# Side-chain swaps in a nanobody against Archease

Target, Archease from a Chloroflexota bacterium: MNDTLAGFEELSHTADLEIKVWGDDLASLFLAAADGLFHLSGIEDYEEGFSAVKETISLDAMDYEGLLILFLEELLYRLTEDYMLFSIEKLSISTAFSLKAKLRGTQIKSYQRDIKAVTYHRLNIRETDHGYEVNIVFDI

Starting nanobody: DVQLQASGGGSVQAGGSLRLSCVASQNISIFRTVGWYRQVPGSQRERVALIFGTSGGYAGSVEGRFTISRDNAKNSIYLQMNNLKPEDSAVYYCRAVRGRPYWGQGTQVTVSS

The predicted pose of the binder on its target:
């Protein structure tokens, strides 16, 4: 599934869950990674409209891999601790390994898969001819 | 384990007001996410109002008429319902979330025309 400029693909594993994520820039890579996390969680949502809560987050790390972990862990924590699905309305990433995001969140009914953590296992964001890609392993 | 006790329901004419209360068995301040849901027989529970941290949200059908609030000193969550309509008739449930959802037992609201 490499149809446009960003996406993700689940890779088969026995005990862990792994995805390959790509994007034409770092922000789109991070957005695709978030989409992958939510897809893997198996979210059951409400169908009709509800006014979303708005929130802004800022994160700082030592490198882009650490920043990605912090970003995904922030979303995962809200999902599992608060039953809040926060989608990303706006995202910016700096060369100083800082991230700012505007989030919009609503309550979900449930999620099917309990993802325990986002791991550093072989985490390596690499440049490609058309942007960036990364493999992410989740602890289940 | 936390228990939530909802109260304040009753019968009221259309255009009237009610205030629902929900008292928690533990300090309500530990819950970042609290809210009110409602259910009519034969339907799924639907979201009515939500507080997440300092932000709130509402179903479109109640926005401008209902107000959710919390009072940590009284260990309580409230739903002020104004300009009630017959379609607001339902069992109302409070909900608090910390690692898992906790539900109140519900309180009946009946709005007659």
């Amino acid at each position: 599934m490499n149809d446009t400029l960003a996406g993700f693909e689940e890779l088969s594993h026995t005990a862990d869950l792994e995805i390959k994520v790509w994007g034409d820039d770092l922000a789109s890579l991070f957005l695709a990674a978030a989409d992958g996390l939510f897809h893997l969680s198996g979210i059951e949502d409400y169908e009709e409209g509800f006014s979303a809560v708005k929130e802004t987050i800022s994160l700082d790390a030592m490198d882009y891999e650490g920043l990605l972990i912090l970003f995904l862990e922030e979303l995962l924590y809200r999902l599992t601790e608060d039953y809040m699905l926060f989608s990303i309305e706006k995202l910016s990433i700096s060369t100083a390994f800082s991230l700012k995001a505007k989030l919009r969140g609503t309550q979900i009914k449930s999620y099917q898969r309990d993802i325990k953590a986002v791991t550093y296992h072989r985490l390596n964001i690499r440049e490609t001819d058309h942007g960036y890609e990364v493999n992410i392993v989740f602890d289940i | 384990d936390v228990q939530l006790q909802a109260s304040g329901g009753g019968s009221v004419q259309a255009g009237g007001s009610l205030r629902l209360s929900c008292v928690a068995s533990q300090n309500i301040s530990i819950f970042r996410t609290v809210g009110w849901y409602r259910q009519v027989p034969g339907s799924q529970r639907e979201r009515v109002a939500l507080i997440f941290g300092t932000s709130g949200g509402y179903a479109g059908s109640v926005e401008g008429r209902f107000t959710i609030s919390r009072d940590n000193a009284k260990n309580s969550i409230y739903l002020q319902m104004n300009n009630l309509k017959p379609e607001d008739s339902a069992v109302y449930y409070c909900r608090a979330v910390r690692g898992r959802p906790y539900w109140g037992q519900g309180t009946q609201v009946t709005v007659s025309s």

The modelled site on the target included a loop and strand from Asp45 to Glu55, a helix and adjoining residues from Tyr77 to Phe86, and the stretch from Thr106 to Lys109. Numbering runs sequentially along each chain and follows no antibody scheme.

All structures and binding effects here were computed, not measured. Each round made one swap in the incumbent, the best design up to that point.

## CDR3 at the helix and CDR2 at the loop

Round 1 tried G99L. Binder Gly99 had shared a backbone hydrogen bond with target Glu81. The predicted outcome was no real change in affinity, and the starting design stayed. Leucine kept the bond and also leaned against Glu81, apparently to little benefit.

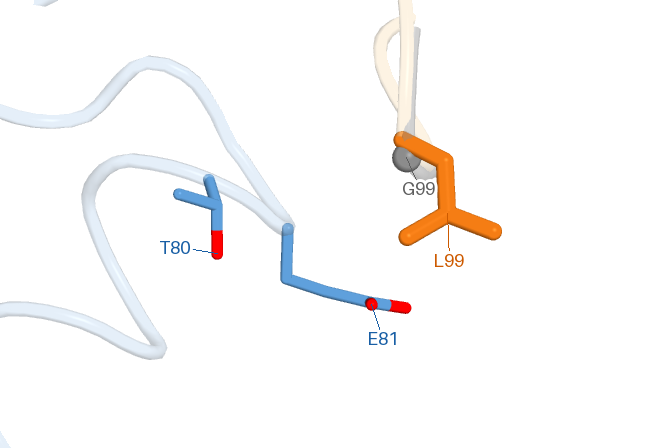
G99L beside target Thr80 and Glu81, with the old side chain gray, the new one orange and target residues blue. Dashes in these pictures mark polar contacts in a single prediction; the text counts only contacts that most of the models share.

Round 2 tried Y58D. Binder Tyr58 had hydrogen-bonded to target Ser51 through its backbone. The swap was predicted to be a severe setback and was dropped. The variant could not be placed reliably on the target. Backbone bonds alone did not explain this, though the ring may have helped hold the segment in position.

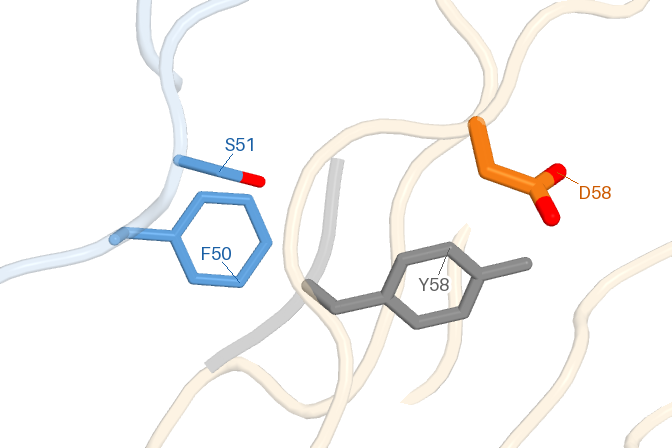
Y58D laid onto the earlier pose, near target Phe50 and Ser51.

Round 3 tried G99Q, again at the glycine bonded to target Glu81. The variant was expected to bind about as before and was not kept. The backbone bond survived, suggesting that it mattered more than the side chain.

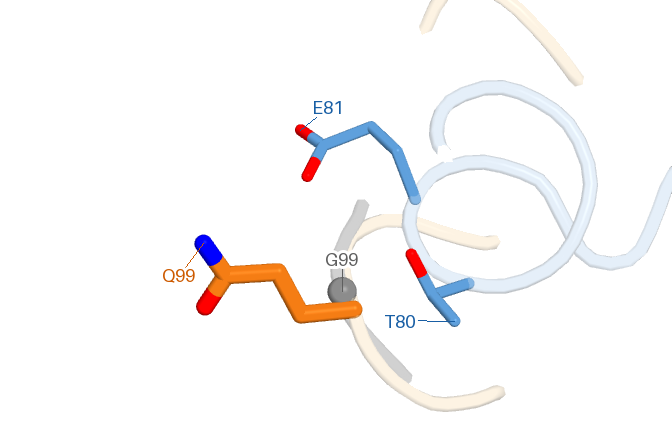
G99Q beside target Thr80 and Glu81.

## CDR1 and CDR3 around target Asp82, Tyr83 and Gln107

Round 4 tried T33V in CDR1, where Thr33 had rested against target Gln107. With valine in place, the model appeared to outbind the incumbent, and it took over. Valine contacted target Asp82 and Met84, and binder Arg47 gained a salt bridge to target Asp45. Trading a hydroxyl for a methyl probably suited the nonpolar methionine.

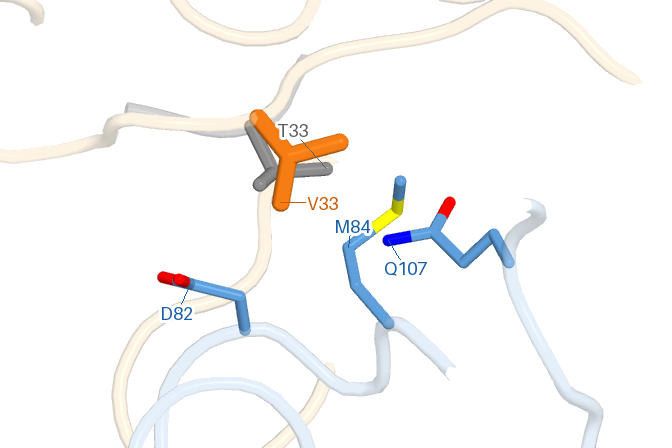
T33V with target Asp82, Met84 and Gln107.

Round 5 tried R100M. Binder Arg100 had only grazed target Tyr83. Predicted binding held steady, and the incumbent stayed. Methionine found no lasting contact, so this side chain probably contributed little.

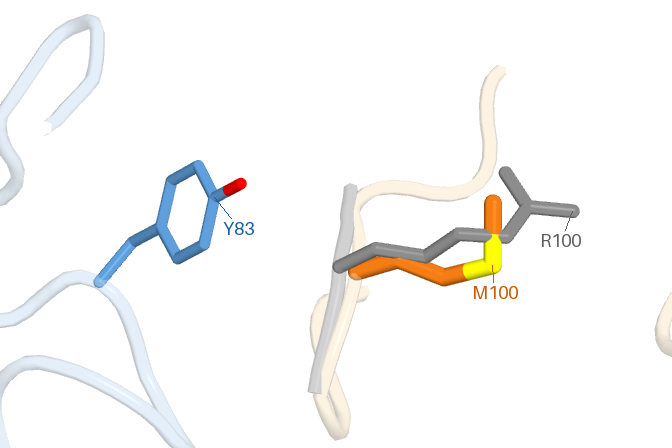
R100M near target Tyr83.

Round 6 tried V97T. Binder Val97 had sat against target Asp82 and Tyr83. The prediction was a better binder, and the swap was carried forward. Threonine kept both contacts and hydrogen-bonded to target Gln107, while binder Arg95 lost its own bond to that residue. A similar shape with an added hydroxyl seemed to fit this partly polar spot.

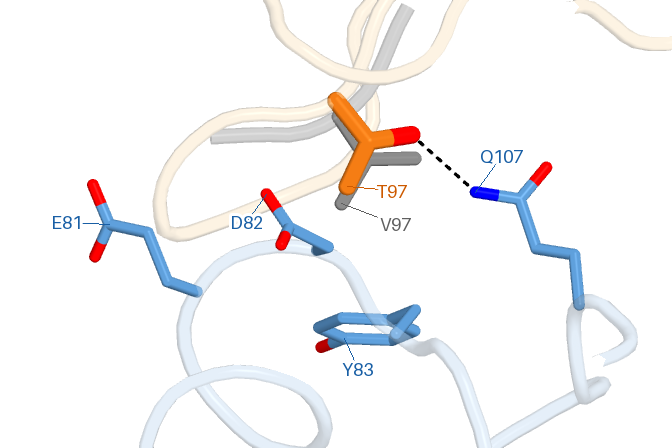
V97T among target Glu81, Asp82, Tyr83 and Gln107.

Round 7 tried P101D. Binder Pro101 had lain against target Tyr83. The computed outcome was a gain of affinity, making this the incumbent. Aspartate kept that contact, binder Arg95 gained hydrogen bonds to the backbone of target Ile108 and Lys109, and binder Val33 reached target Gln107. Removing the rigid proline may have let the loop settle. Target Lys109 may also have favored a nearby acid, though no salt bridge appeared.

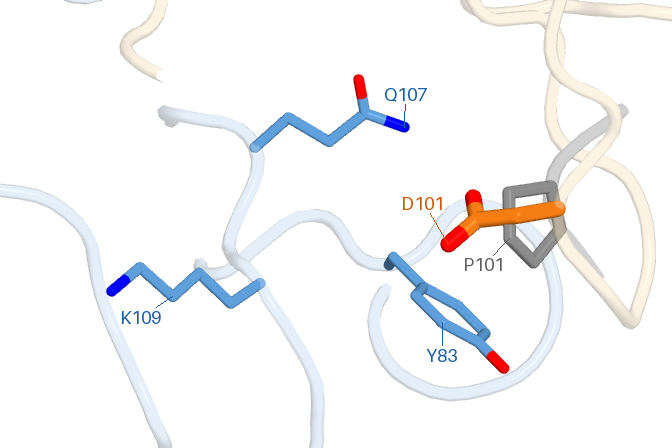
P101D with target Tyr83, Gln107 and Lys109.

Round 8 tried R95I. Binder Arg95 had pressed against target Gln107 and bonded to the backbone of Ile108 and Lys109. With isoleucine in place, the model fell far short of the incumbent and was discarded. The new side chain made no stable contact, presumably lacking both arginine's reach and its hydrogen-bond donors.

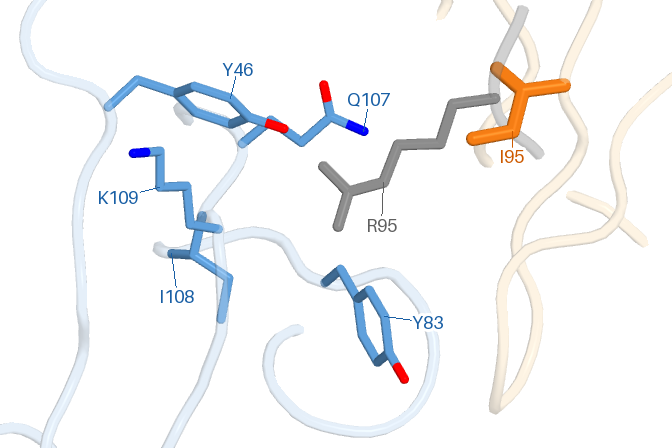
R95I facing target Gln107, Ile108 and Lys109.

## The rim at target Glu81 and Ser51

Round 9 tried R98N. Binder Arg98 had just brushed target Glu81. Predicted binding weakened, so arginine stayed. Asparagine touched Glu81 just as lightly, and the contacts did not explain the loss.

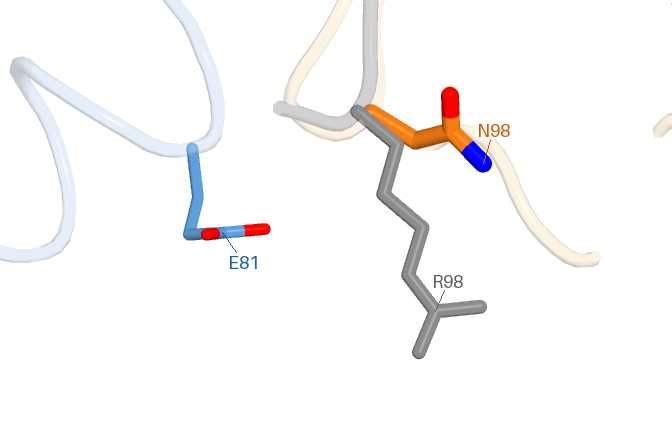
R98N near target Glu81.

Round 10 tried R98L at the same glancing contact with target Glu81. The prediction was essentially no change in binding, and the swap was not kept. Leucine also stayed at the fringe, suggesting that a positive charge was not required here.

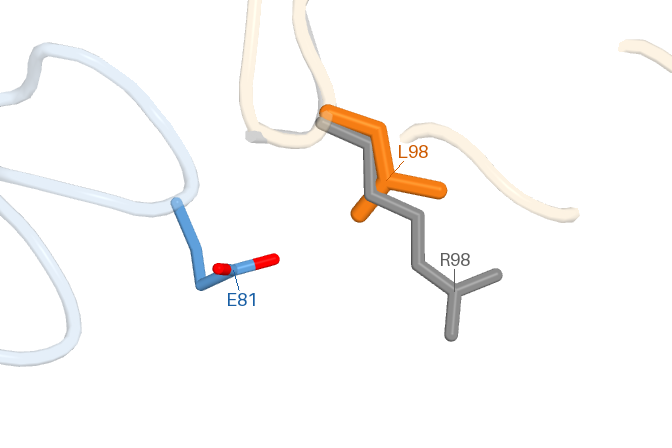
R98L near target Glu81.

Round 11 tried G57W in CDR2. Binder Gly57 had skimmed target Phe50, Ser51 and Val53. The predicted outcome was a large loss of affinity, and glycine stayed. No dependable bound arrangement emerged. The bulky indole may have had no room, or the loop may have needed glycine's flexibility.

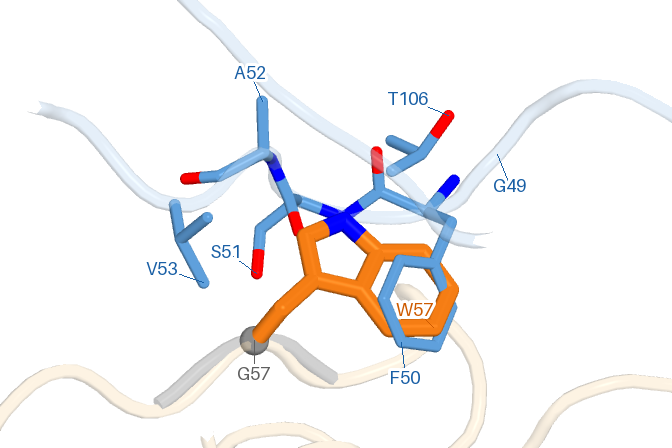
G57W laid onto the earlier pose, near target Phe50, Ser51 and Val53.

Round 12 tried G99P at the binder's backbone hydrogen bond to target Glu81. It was modelled as a setback and dropped. Proline touched Glu81, but the bond was gone. Unlike glycine, leucine and glutamine, proline has no backbone NH to donate, which probably accounted for the difference.

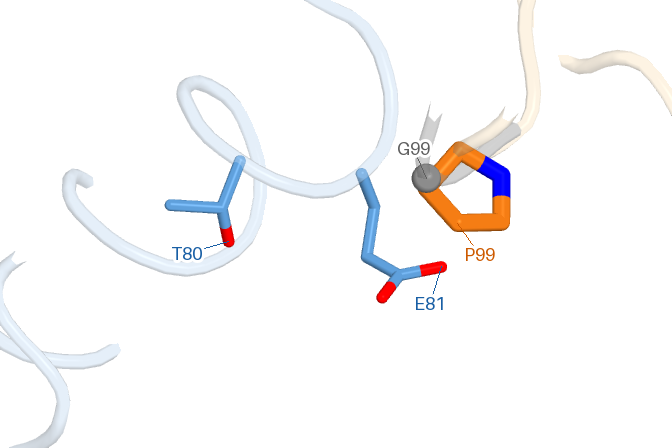
G99P beside target Thr80 and Glu81.

## CDR2 at the target's strands

Round 13 tried F52A. Binder Phe52 had covered target Val53, Asp82, Met84 and Phe86. The variant was expected to bind less readily and was set aside. Alanine reached only Val53, probably leaving this largely hydrophobic patch underfilled.

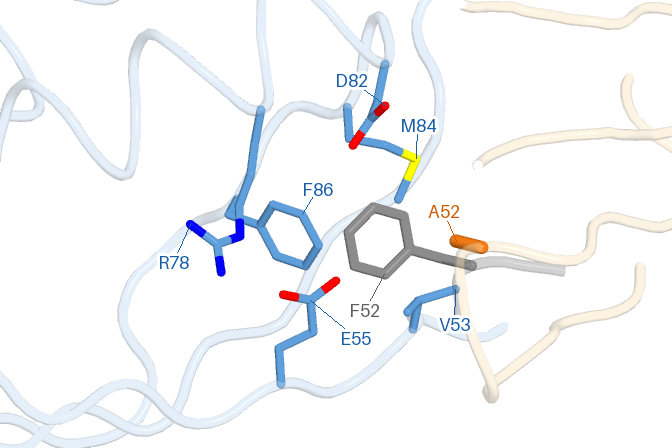
F52A with target Val53, Asp82, Met84 and Phe86.

Round 14 tried F52V, replacing the same ring over the same patch. With valine in place, the model underperformed the incumbent by a wide margin and was rejected. Valine still touched target Val53, Met84 and Phe86, so contacts here did not explain why it fared worse than alanine. Its branching may have shifted the pose, since binder Tyr37 lost its contact with target Tyr46 and binder Arg47 its salt bridge to target Asp45.

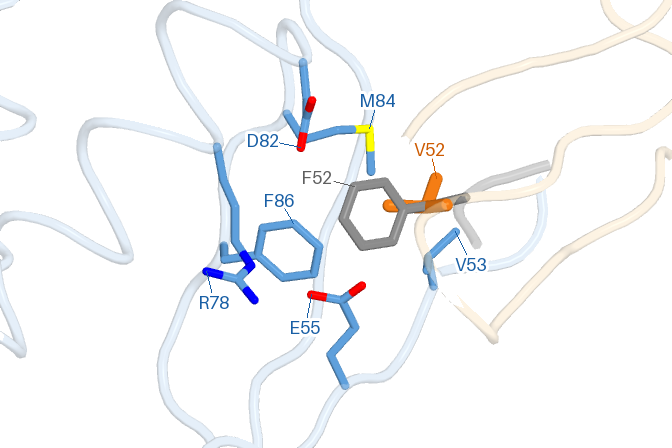
F52V with target Val53, Asp82, Met84 and Phe86.

## CDR3 at target Tyr83

Round 15 tried the reversal T97V. Binder Thr97 had touched target Asp82 and Tyr83 and bonded to Gln107. Computed binding weakened, and threonine stayed. Valine kept the packing but lost the hydrogen bond, supporting the hydroxyl as the source of the gain in round 6.

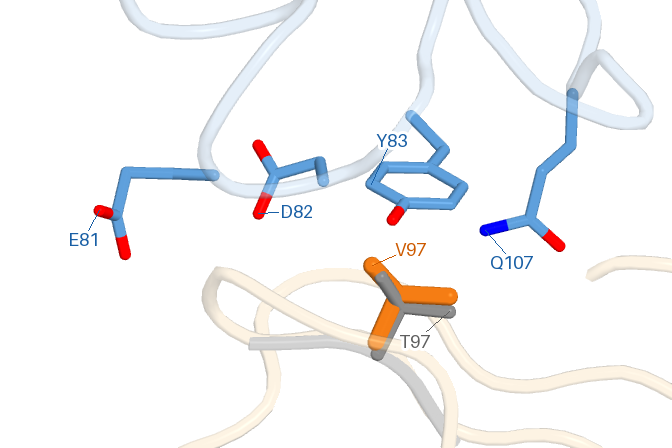
T97V among target Glu81, Asp82, Tyr83 and Gln107.

Round 16 tried D101F. Binder Asp101 had rested on target Tyr83. The prediction was a worse binder, and the swap was dropped. Phenylalanine still met Tyr83, but binder Val33, Tyr37 and Arg47 each lost an interaction. Removing proline was therefore probably not the whole story in round 7, and small size or negative charge seemed to count too.

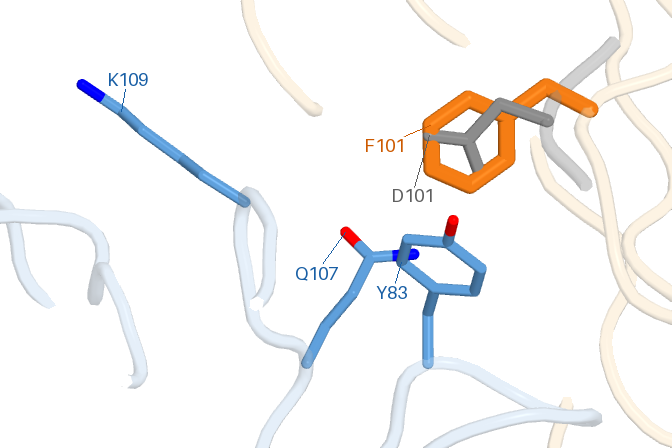
D101F with target Tyr83, Gln107 and Lys109.

Round 17 tried T97D, at the threonine lying between target Asp82, Tyr83 and Gln107. The predicted outcome was a steep loss of affinity, and the incumbent stayed. Aspartate kept the Gln107 bond but left Tyr83, and binder Arg95 lost its bonds to the target backbone. A negative charge against target Asp82, with Glu81 nearby, was probably repelled.

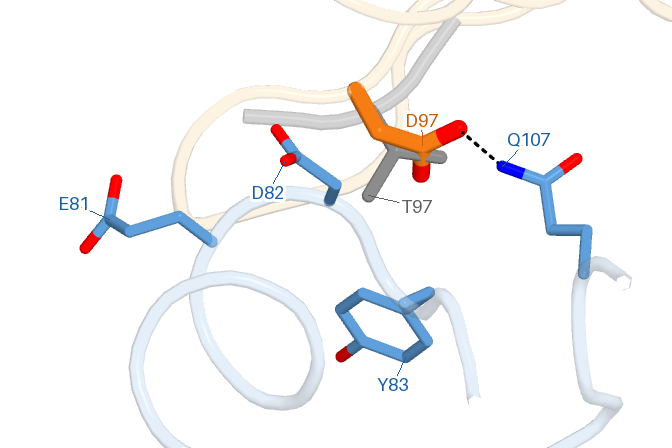
T97D among target Glu81, Asp82, Tyr83 and Gln107.

## CDR2 at target Val53 and Phe86

Round 18 tried F52R, replacing the ring that lay across target Val53, Asp82, Met84 and Phe86. It was predicted to be a wash, and phenylalanine stayed. Arginine touched target Val53 and Phe86 and formed salt bridges with Glu55 and Asp82, though it came close to the like charge of target Arg78. Its long chain and ion pairs apparently made up for the ring, as the short side chains had not.

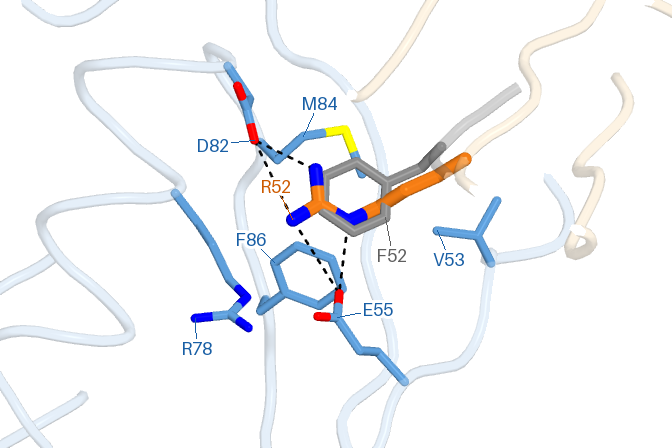
F52R with target Val53, Glu55, Arg78, Asp82 and Phe86.

## The whole interface

The best design carried T33V, V97T and P101D. It was predicted to bind far better than the start, with a confidently modelled interface.

Final nanobody: DVQLQASGGGSVQAGGSLRLSCVASQNISIFRVVGWYRQVPGSQRERVALIFGTSGGYAGSVEGRFTISRDNAKNSIYLQMNNLKPEDSAVYYCRATRGRDYWGQGTQVTVSS

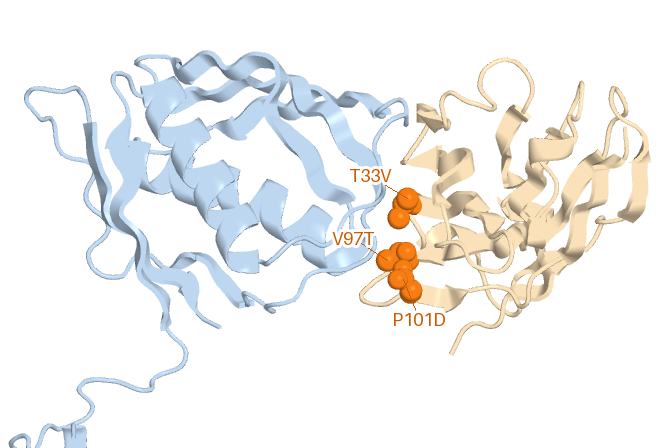
The final complex, with the target pale blue, the binder pale orange and the side chains changed by T33V, V97T and P101D as orange spheres.

The predictions favored a binder that combined nonpolar packing with well-placed hydrogen bonds. In CDR3, that meant arginine at 95 to reach the target backbone, threonine at 97 to bond with target Gln107, a free backbone NH at 99, and aspartate over proline or phenylalanine at 101. Binder position 33 did better with valine beside target Met84, while 52 called for a large side chain, either phenylalanine or arginine. Framework Tyr37 and Arg47 and CDR1 Arg32 also contacted the target but were never varied.

The predictions argued against short side chains at binder position 52, tryptophan at 57, aspartate at 58 or 97, isoleucine at 95, asparagine at 98 and proline at 99. The most room for variation lay at 98 to 100, where several swaps were tolerated but none improved modelled binding.